# Designing a minibinder against a RelE/StbE family toxin

The target is an addiction module toxin of the RelE/StbE family, from Bifidobacteriaceae.

Target sequence: MSSFNILVTQDAENDLKNIRDYIASNISKKTSVRIINLIKSSIERLSLFPQFAPVVKYEPWNSLGVRRIVVKNFLVYYRVVLEENTVYILKVTYGKRNQQTVLEQIDLLD

Starting binder sequence: SVEARKQAMLAEIKRVAERFAKAKGLTLVEDKKEHSYRFYPPGEKKPAYIVRPLAALGNFGYILMPDLN

Every structure and binding outcome here is a computational prediction, and none has been measured in an experiment.

## The binder's first helix and its third and fourth strands

In terms of binding, is the design with R15E and L54I an improvement or a regression over the starting binder?

Prediction: Neither; it performs on par. R15E reverses a charge in the binder's first helix, and L54I moves a side-chain branch closer to the backbone in its third strand. Neither design can be placed reliably on the target, so the tie says little about these positions. The starting binder remains our working design.

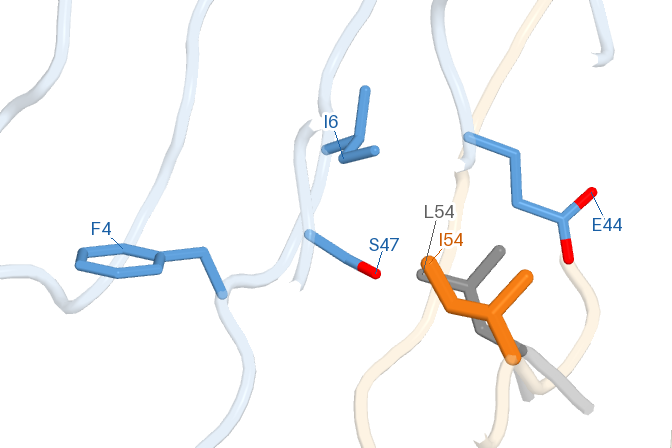
The L54I site, with the old side chain in gray, the new one in orange, and target residues Phe4, Ile6, Glu44 and Ser47 in blue. Throughout, dashed lines are the polar contacts of just the one model drawn; the description keeps to bonds found in a majority of the models.

Do R5K and L64A strengthen binding to the target?

Prediction: No, binding gets weaker. R5K keeps a positive charge in the first helix, while L64A trims a hydrophobic side chain on the fourth strand to a methyl group. Alanine generally suits strands less well than leucine, but there are no dependable contacts to tell us which mutation matters.

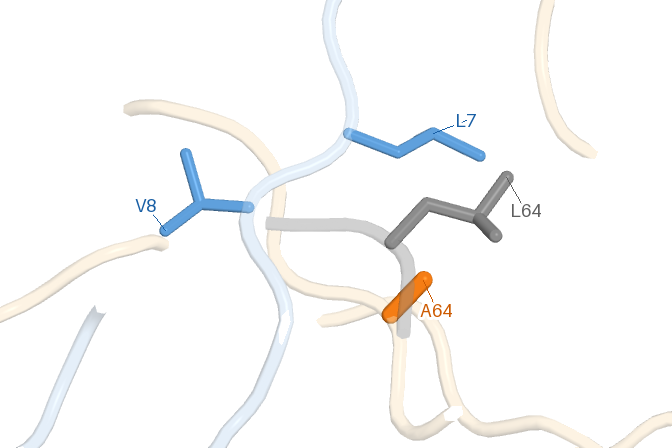
L64A with the target's Leu7 and Val8, the old binder superimposed on the new pose.

What is your best estimate: does G61L strengthen, weaken or preserve binding?

Prediction: It weakens binding, by this estimate. A bulky hydrophobic residue replaces a flexible glycine in the fourth strand. Leucine may be too large here, although the binder's placement is too uncertain to show a clash.

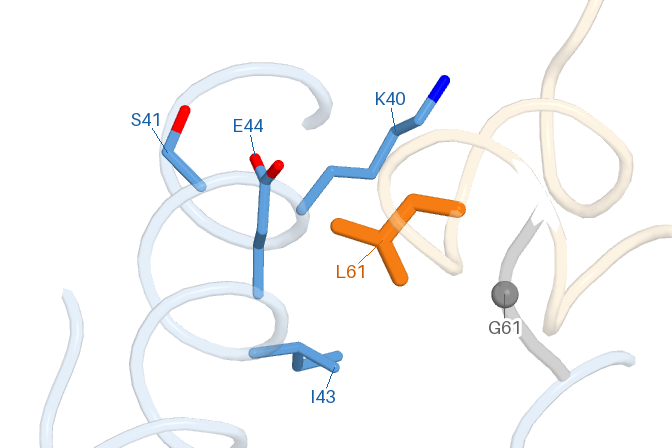
G61L with the target's Lys40, Ser41, Ile43 and Glu44, the old binder superimposed on the new pose.

Is the design with R52K and N59L an improvement or a regression?

Prediction: A regression. The third strand keeps its positive charge at position 52, and the fourth trades a polar amide for a hydrophobic group at 59. With no settled binding geometry before or after, contacts cannot explain the decline.

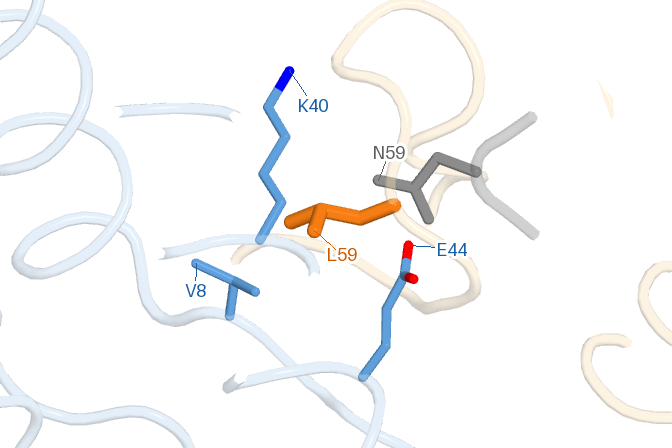
N59L with the target's Val8, Lys40 and Glu44, the old binder superimposed on the new pose.

Does E12R strengthen the binder's hold on the target?

Prediction: No, the hold weakens. The mutation turns a negative charge positive in the first helix. Neither side chain has an identifiable partner on the target, so the cause stays open.

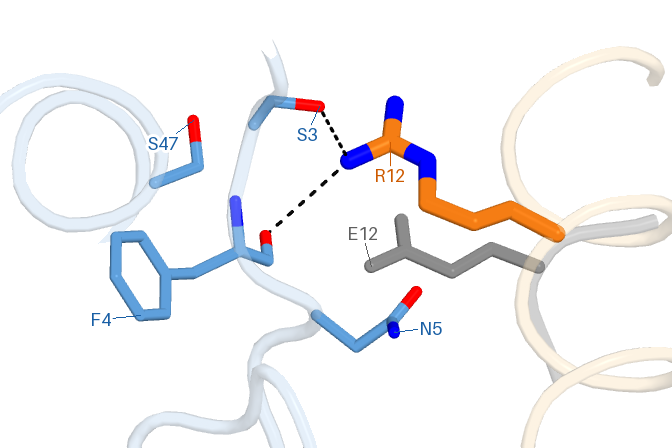
E12R with the target's Ser3, Phe4, Asn5 and Ser47, the old binder superimposed on the new pose.

Would you expect Y49H with L68W to strengthen, weaken or preserve binding?

Prediction: The pair weakens it. Histidine puts a smaller ring on the third strand, and tryptophan adds bulk to the binder's C-terminal loop. The modelled complex is again too uncertain to supply a reason, and the working design is still the starting binder.

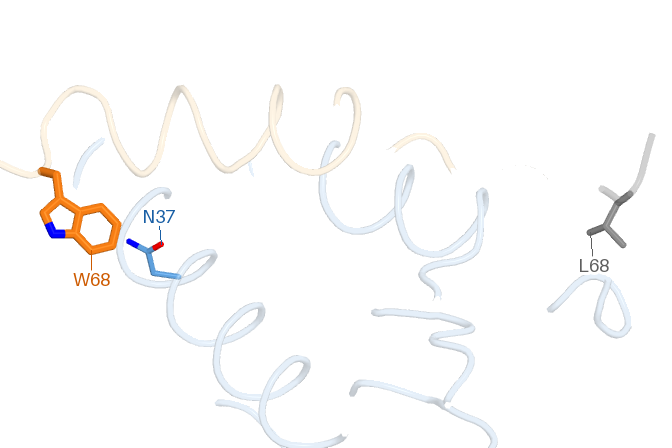
L68W with the target's Asn37, the old binder superimposed on the new pose.

For binding, is G61S an improvement or a regression over the working design?

Prediction: An improvement, and a large one. With glycine here, the binder has no well-defined place on the target. With serine it does: Ser61 lies against the target's Ser3, Phe4 and Asn5, and hydrogen-bonds to Ser3 and to the backbone of Phe4.

Serine probably steadies the fourth strand better than glycine while fitting a polar spot that leucine suits poorly. It also offers a hydroxyl, which both lack. G61S enters the working design.

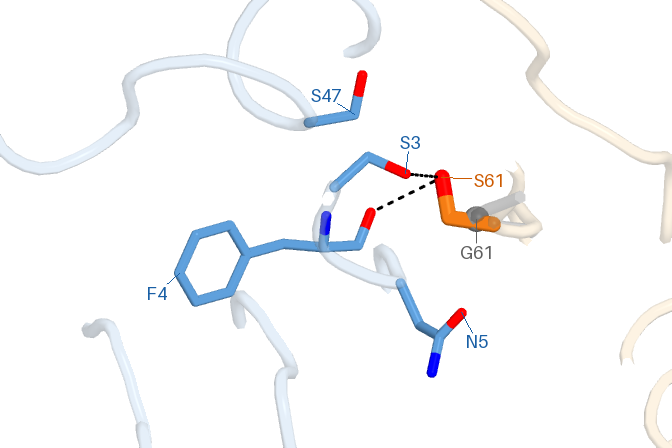
G61S with the target's Ser3, Phe4, Asn5 and Ser47.

## Along the target's N-terminal strand

Do Y62L and N69E strengthen binding?

Prediction: No, binding gets much weaker. The binder's Tyr62 rests against the target's Asn5, and its backbone hydrogen-bonds to that residue and to the backbone of Ile6, pairing the two proteins' strands. The binder's terminal Asn69 only grazes the target's Lys40. After the mutations, the binder has no reliable placement. Losing the aromatic ring is a plausible cause, but the added negative charge could contribute.

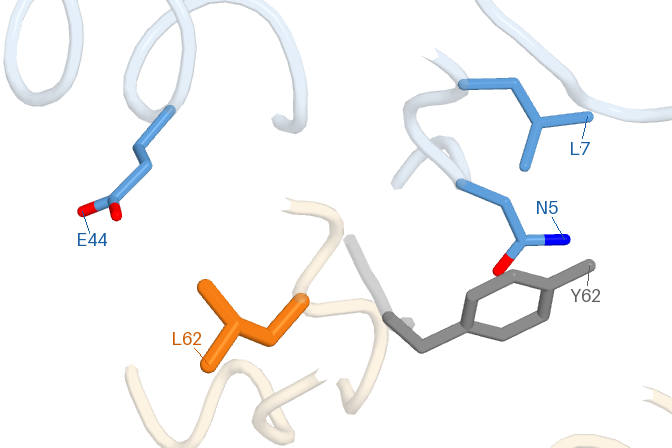
Y62L with the target's Asn5, Leu7 and Glu44, the variant overlaid on the earlier pose.

By your estimate, do L54P and P66A strengthen, weaken or preserve binding?

Prediction: They weaken it severely. In the working design, Leu54 contacts the target's Ile6 and Glu44, and Pro66 meets the target's Val8 and Glu13. The mutant no longer docks in a defined way. Proline lacks a backbone NH and may disrupt the third strand, while alanine at 66 gives up a rigid ring. Either could be responsible.

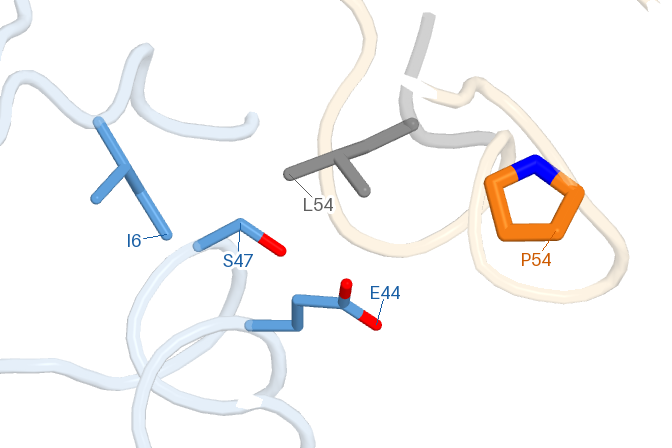
L54P with the target's Ile6, Glu44 and Ser47, the variant overlaid on the earlier pose.

Is the design carrying L28A and N59Q an improvement or a regression?

Prediction: An improvement. Position 28, on the binder's first strand, makes no persistent target contact as leucine or alanine. On the fourth strand, Gln59 brushes the target's Met1, Ser2 and Ser3 as lightly as asparagine does. The contacts do not explain the gain, but both mutations are carried forward.

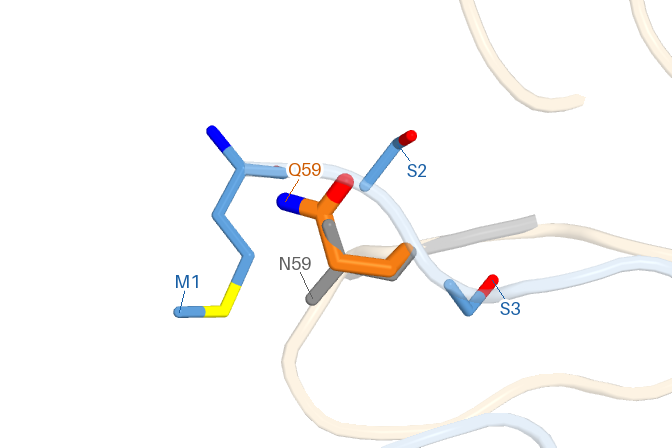
N59Q with the target's Met1, Ser2 and Ser3.

Do R52N and M65D make the binder bind more strongly?

Prediction: No, it binds far more weakly. The binder's Arg52 forms a salt bridge with the target's Glu44, and its Met65 lies against the target's Val8 and Lys40. With both replaced, the binding geometry becomes uncertain. Neutral asparagine cannot form a salt bridge, and aspartate puts a charge where a hydrophobic chain meets valine, so both changes may be costly.

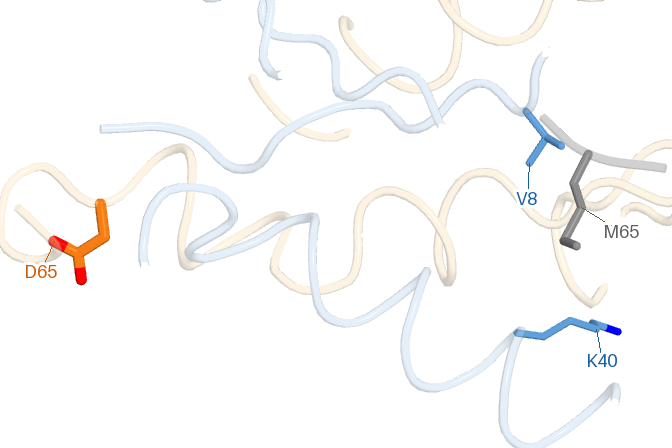
M65D with the target's Val8 and Lys40, the variant overlaid on the earlier pose.

What would you estimate for Y62Q: is binding strengthened, weakened or preserved?

Prediction: Greatly weakened. Tyr62 pairs the binder with the target's Asn5 and Ile6, whereas the glutamine design finds no convincing position. Glutamine could in principle make the same backbone hydrogen bonds, so this single mutation suggests that the ring matters, through packing or by holding the strand in shape.

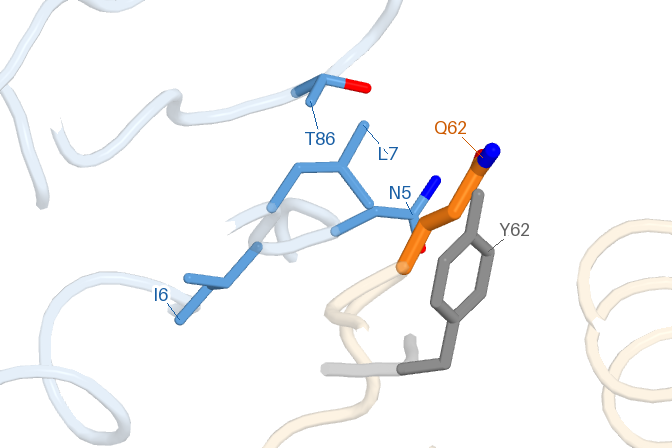
Y62Q with the target's Asn5, Ile6, Leu7 and Thr86, the variant overlaid on the earlier pose.

## Against the target's helices

In binding terms, is L68M an improvement or a regression?

Prediction: A large regression. Leu68, in the binder's C-terminal loop, nestles against the target's Leu16, Lys17 and Ile36. Methionine keeps no lasting contact, the binder shifts, and its Leu54 loses touch with the target's Ile6. Both side chains are hydrophobic, so this patch appears to prefer the branched shape of leucine to a more flexible chain.

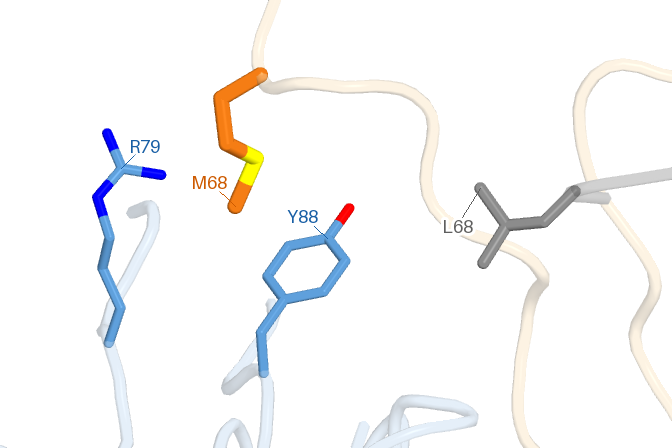
L68M with the target's Arg79 and Tyr88, the old binder superimposed on the new pose.

Does combining F60N with L68Y strengthen binding?

Prediction: No, binding falls sharply. Beforehand, the backbone of the binder's Phe60 hydrogen-bonds to the target's Ser3, and its Leu68 occupies the helical patch just described. Afterwards, no arrangement of the complex is dependable. Tyrosine may be too large for that patch, and asparagine may favor the fourth strand's conformation less than phenylalanine. This design cannot separate the two.

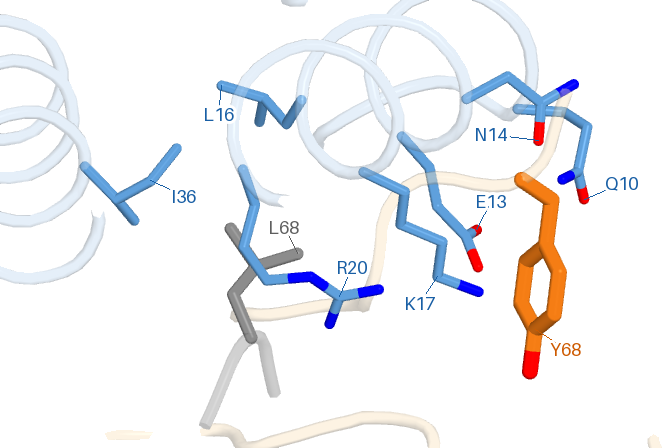
L68Y with target residues including Leu16, Lys17, Arg20 and Ile36, the variant overlaid on the earlier pose.

What is your best estimate for R52K with M65W: stronger, weaker or unchanged binding?

Prediction: Stronger, by this estimate. Trp65 keeps methionine's contacts with the target's Val8 and Lys40 and also reaches its Leu16 and Ile43. The binder's Lys52 retains the salt bridge to the target's Glu44, though it sits near the like charge of the target's Lys40. Elsewhere, the binder's Leu64 loses a backbone hydrogen bond with the target's Val8.

The broad indole ring, spanning the target's strand and helices, plausibly outweighs these costs, but neither mutation is tested alone. Both join the working design.

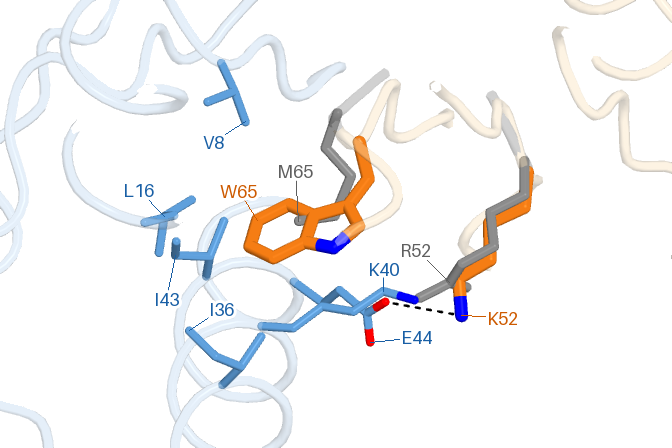
M65W and R52K with the target's Val8, Leu16, Ile36, Lys40, Ile43 and Glu44.

Is the design with L54I and W65Q an improvement or a regression over this one?

Prediction: A steep regression. Glutamine replaces the ring that covers the target's Val8, Leu16, Lys40 and Ile43, and isoleucine reshapes the side chain facing its Ile6 and Glu44. The binder loses its defined placement. Lost hydrophobic surface at 65 is a likely cause, but L54I is not cleared, since its earlier tie involves a binder that was already poorly placed.

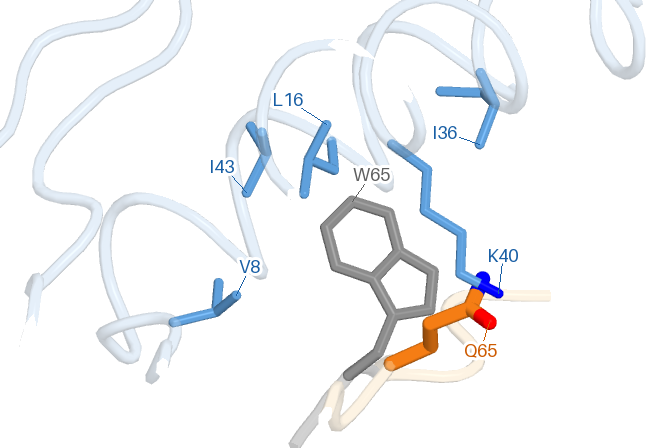
W65Q with the target's Val8, Leu16, Ile36, Lys40 and Ile43, the variant overlaid on the earlier pose.

Do Y62L and L68H together strengthen binding?

Prediction: No, binding gets far weaker. In the working design, Tyr62 pairs with the target's strand, while Leu68 contacts the target's Leu16, Lys17 and Ile36 and hydrogen-bonds through its backbone to the target's Arg20. The mutant cannot be positioned with confidence. It removes a ring from one site and brings a polar ring to a largely hydrophobic one, and earlier single mutations suggest that both positions are sensitive.

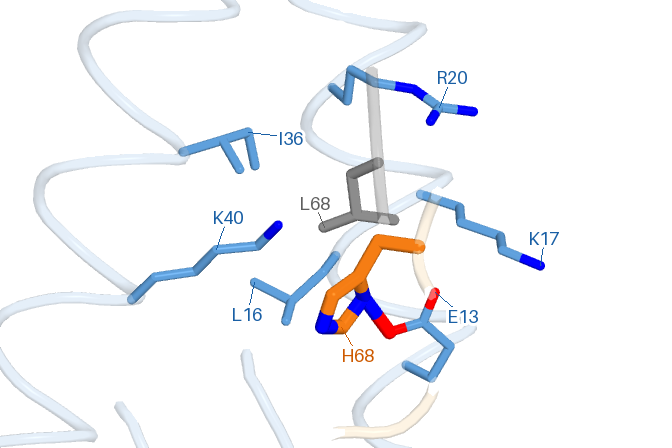
L68H with the target's Glu13, Leu16, Lys17, Arg20, Ile36 and Lys40.

## Around the target's Lys40 and Glu44

Would you estimate that M9Q and I63L strengthen, weaken or preserve binding?

Prediction: They weaken it. In the binder's first helix, Met9 has a glancing contact with the target's Asn5 that glutamine does not maintain. On the fourth strand, Leu63 keeps isoleucine's contact with the target's Ile6 and adds its Lys40 and Glu44. The binder's Gln59 also gains contact with the target's Leu48.

These added contacts do not account for a decline. Perhaps β-branched isoleucine supports the strand better, or methionine helps the binder's own fold. The working design stays as it is.

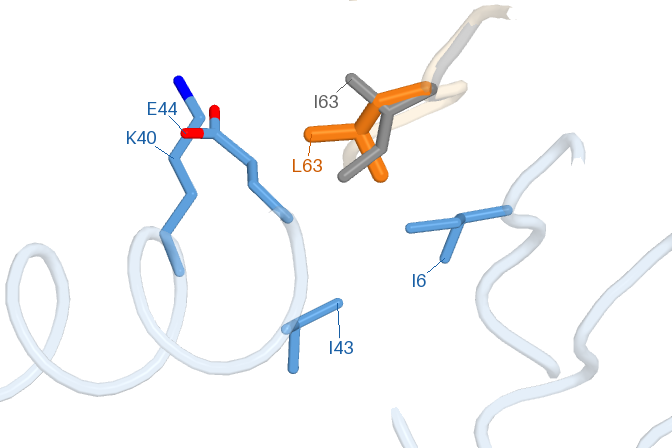
I63L with the target's Ile6, Lys40, Ile43 and Glu44.

Is K52A an improvement or a regression in binding?

Prediction: A major regression. Alanine on the third strand makes no stable target contact, so both the salt bridge to the target's Glu44 and the close approach to its Lys40 disappear. Because this mutation comes alone, we can reasonably infer that the attraction is worth more than the neighboring repulsion costs. The binder keeps Lys52.

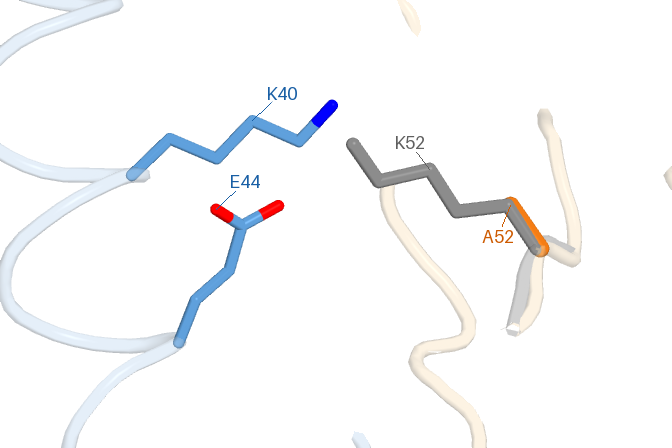
K52A with the target's Lys40 and Glu44.

## The interface as a whole

The best design overall carries L28A, R52K, N59Q, G61S and M65W. It is predicted to bind far better than the starting binder, with a confidently modelled interface.

Final binder sequence: SVEARKQAMLAEIKRVAERFAKAKGLTAVEDKKEHSYRFYPPGEKKPAYIVKPLAALGQFSYILWPDLN

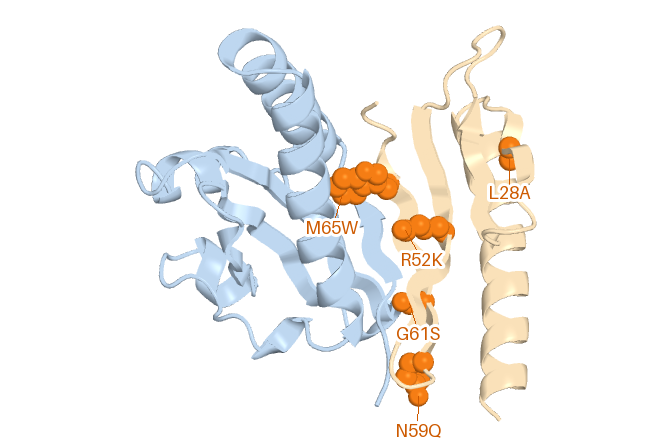
The whole final complex, with the target in pale blue, the binder in pale orange, and side chains that differ from the start as orange spheres.

The predictions favor a binder whose fourth strand pairs with the target's N-terminal stretch, through backbone hydrogen bonds from binder positions 60, 62 and 64. Along that strand, they prefer a small, hydrogen-bonding serine at 61 and an aromatic tyrosine at 62. The best design also keeps hydrophobic Ile63 and Leu64 against the target's Ile6 and Leu7, respectively.

Toward the target's helices, they favor leucine at binder position 68 and a positive side chain at 52 that can reach the target's Glu44. Paired mutations give more tentative support to a large hydrophobic residue such as tryptophan at 65, leucine at 54 and proline at 66. The binder's Tyr49 hydrogen-bonds to the target's Glu13, and its Ala56 and Leu57 lie against the target's Leu48, though none of these is tested alone.

The clearest things to avoid, according to the predictions, are glycine or bulky leucine at 61, loss of the ring at 62, loss of the charge at 52, and replacement of Leu68, even by a residue as similar as methionine. Polar or acidic side chains at 65 and proline at 54 also look unfavorable, although each is seen only alongside another mutation.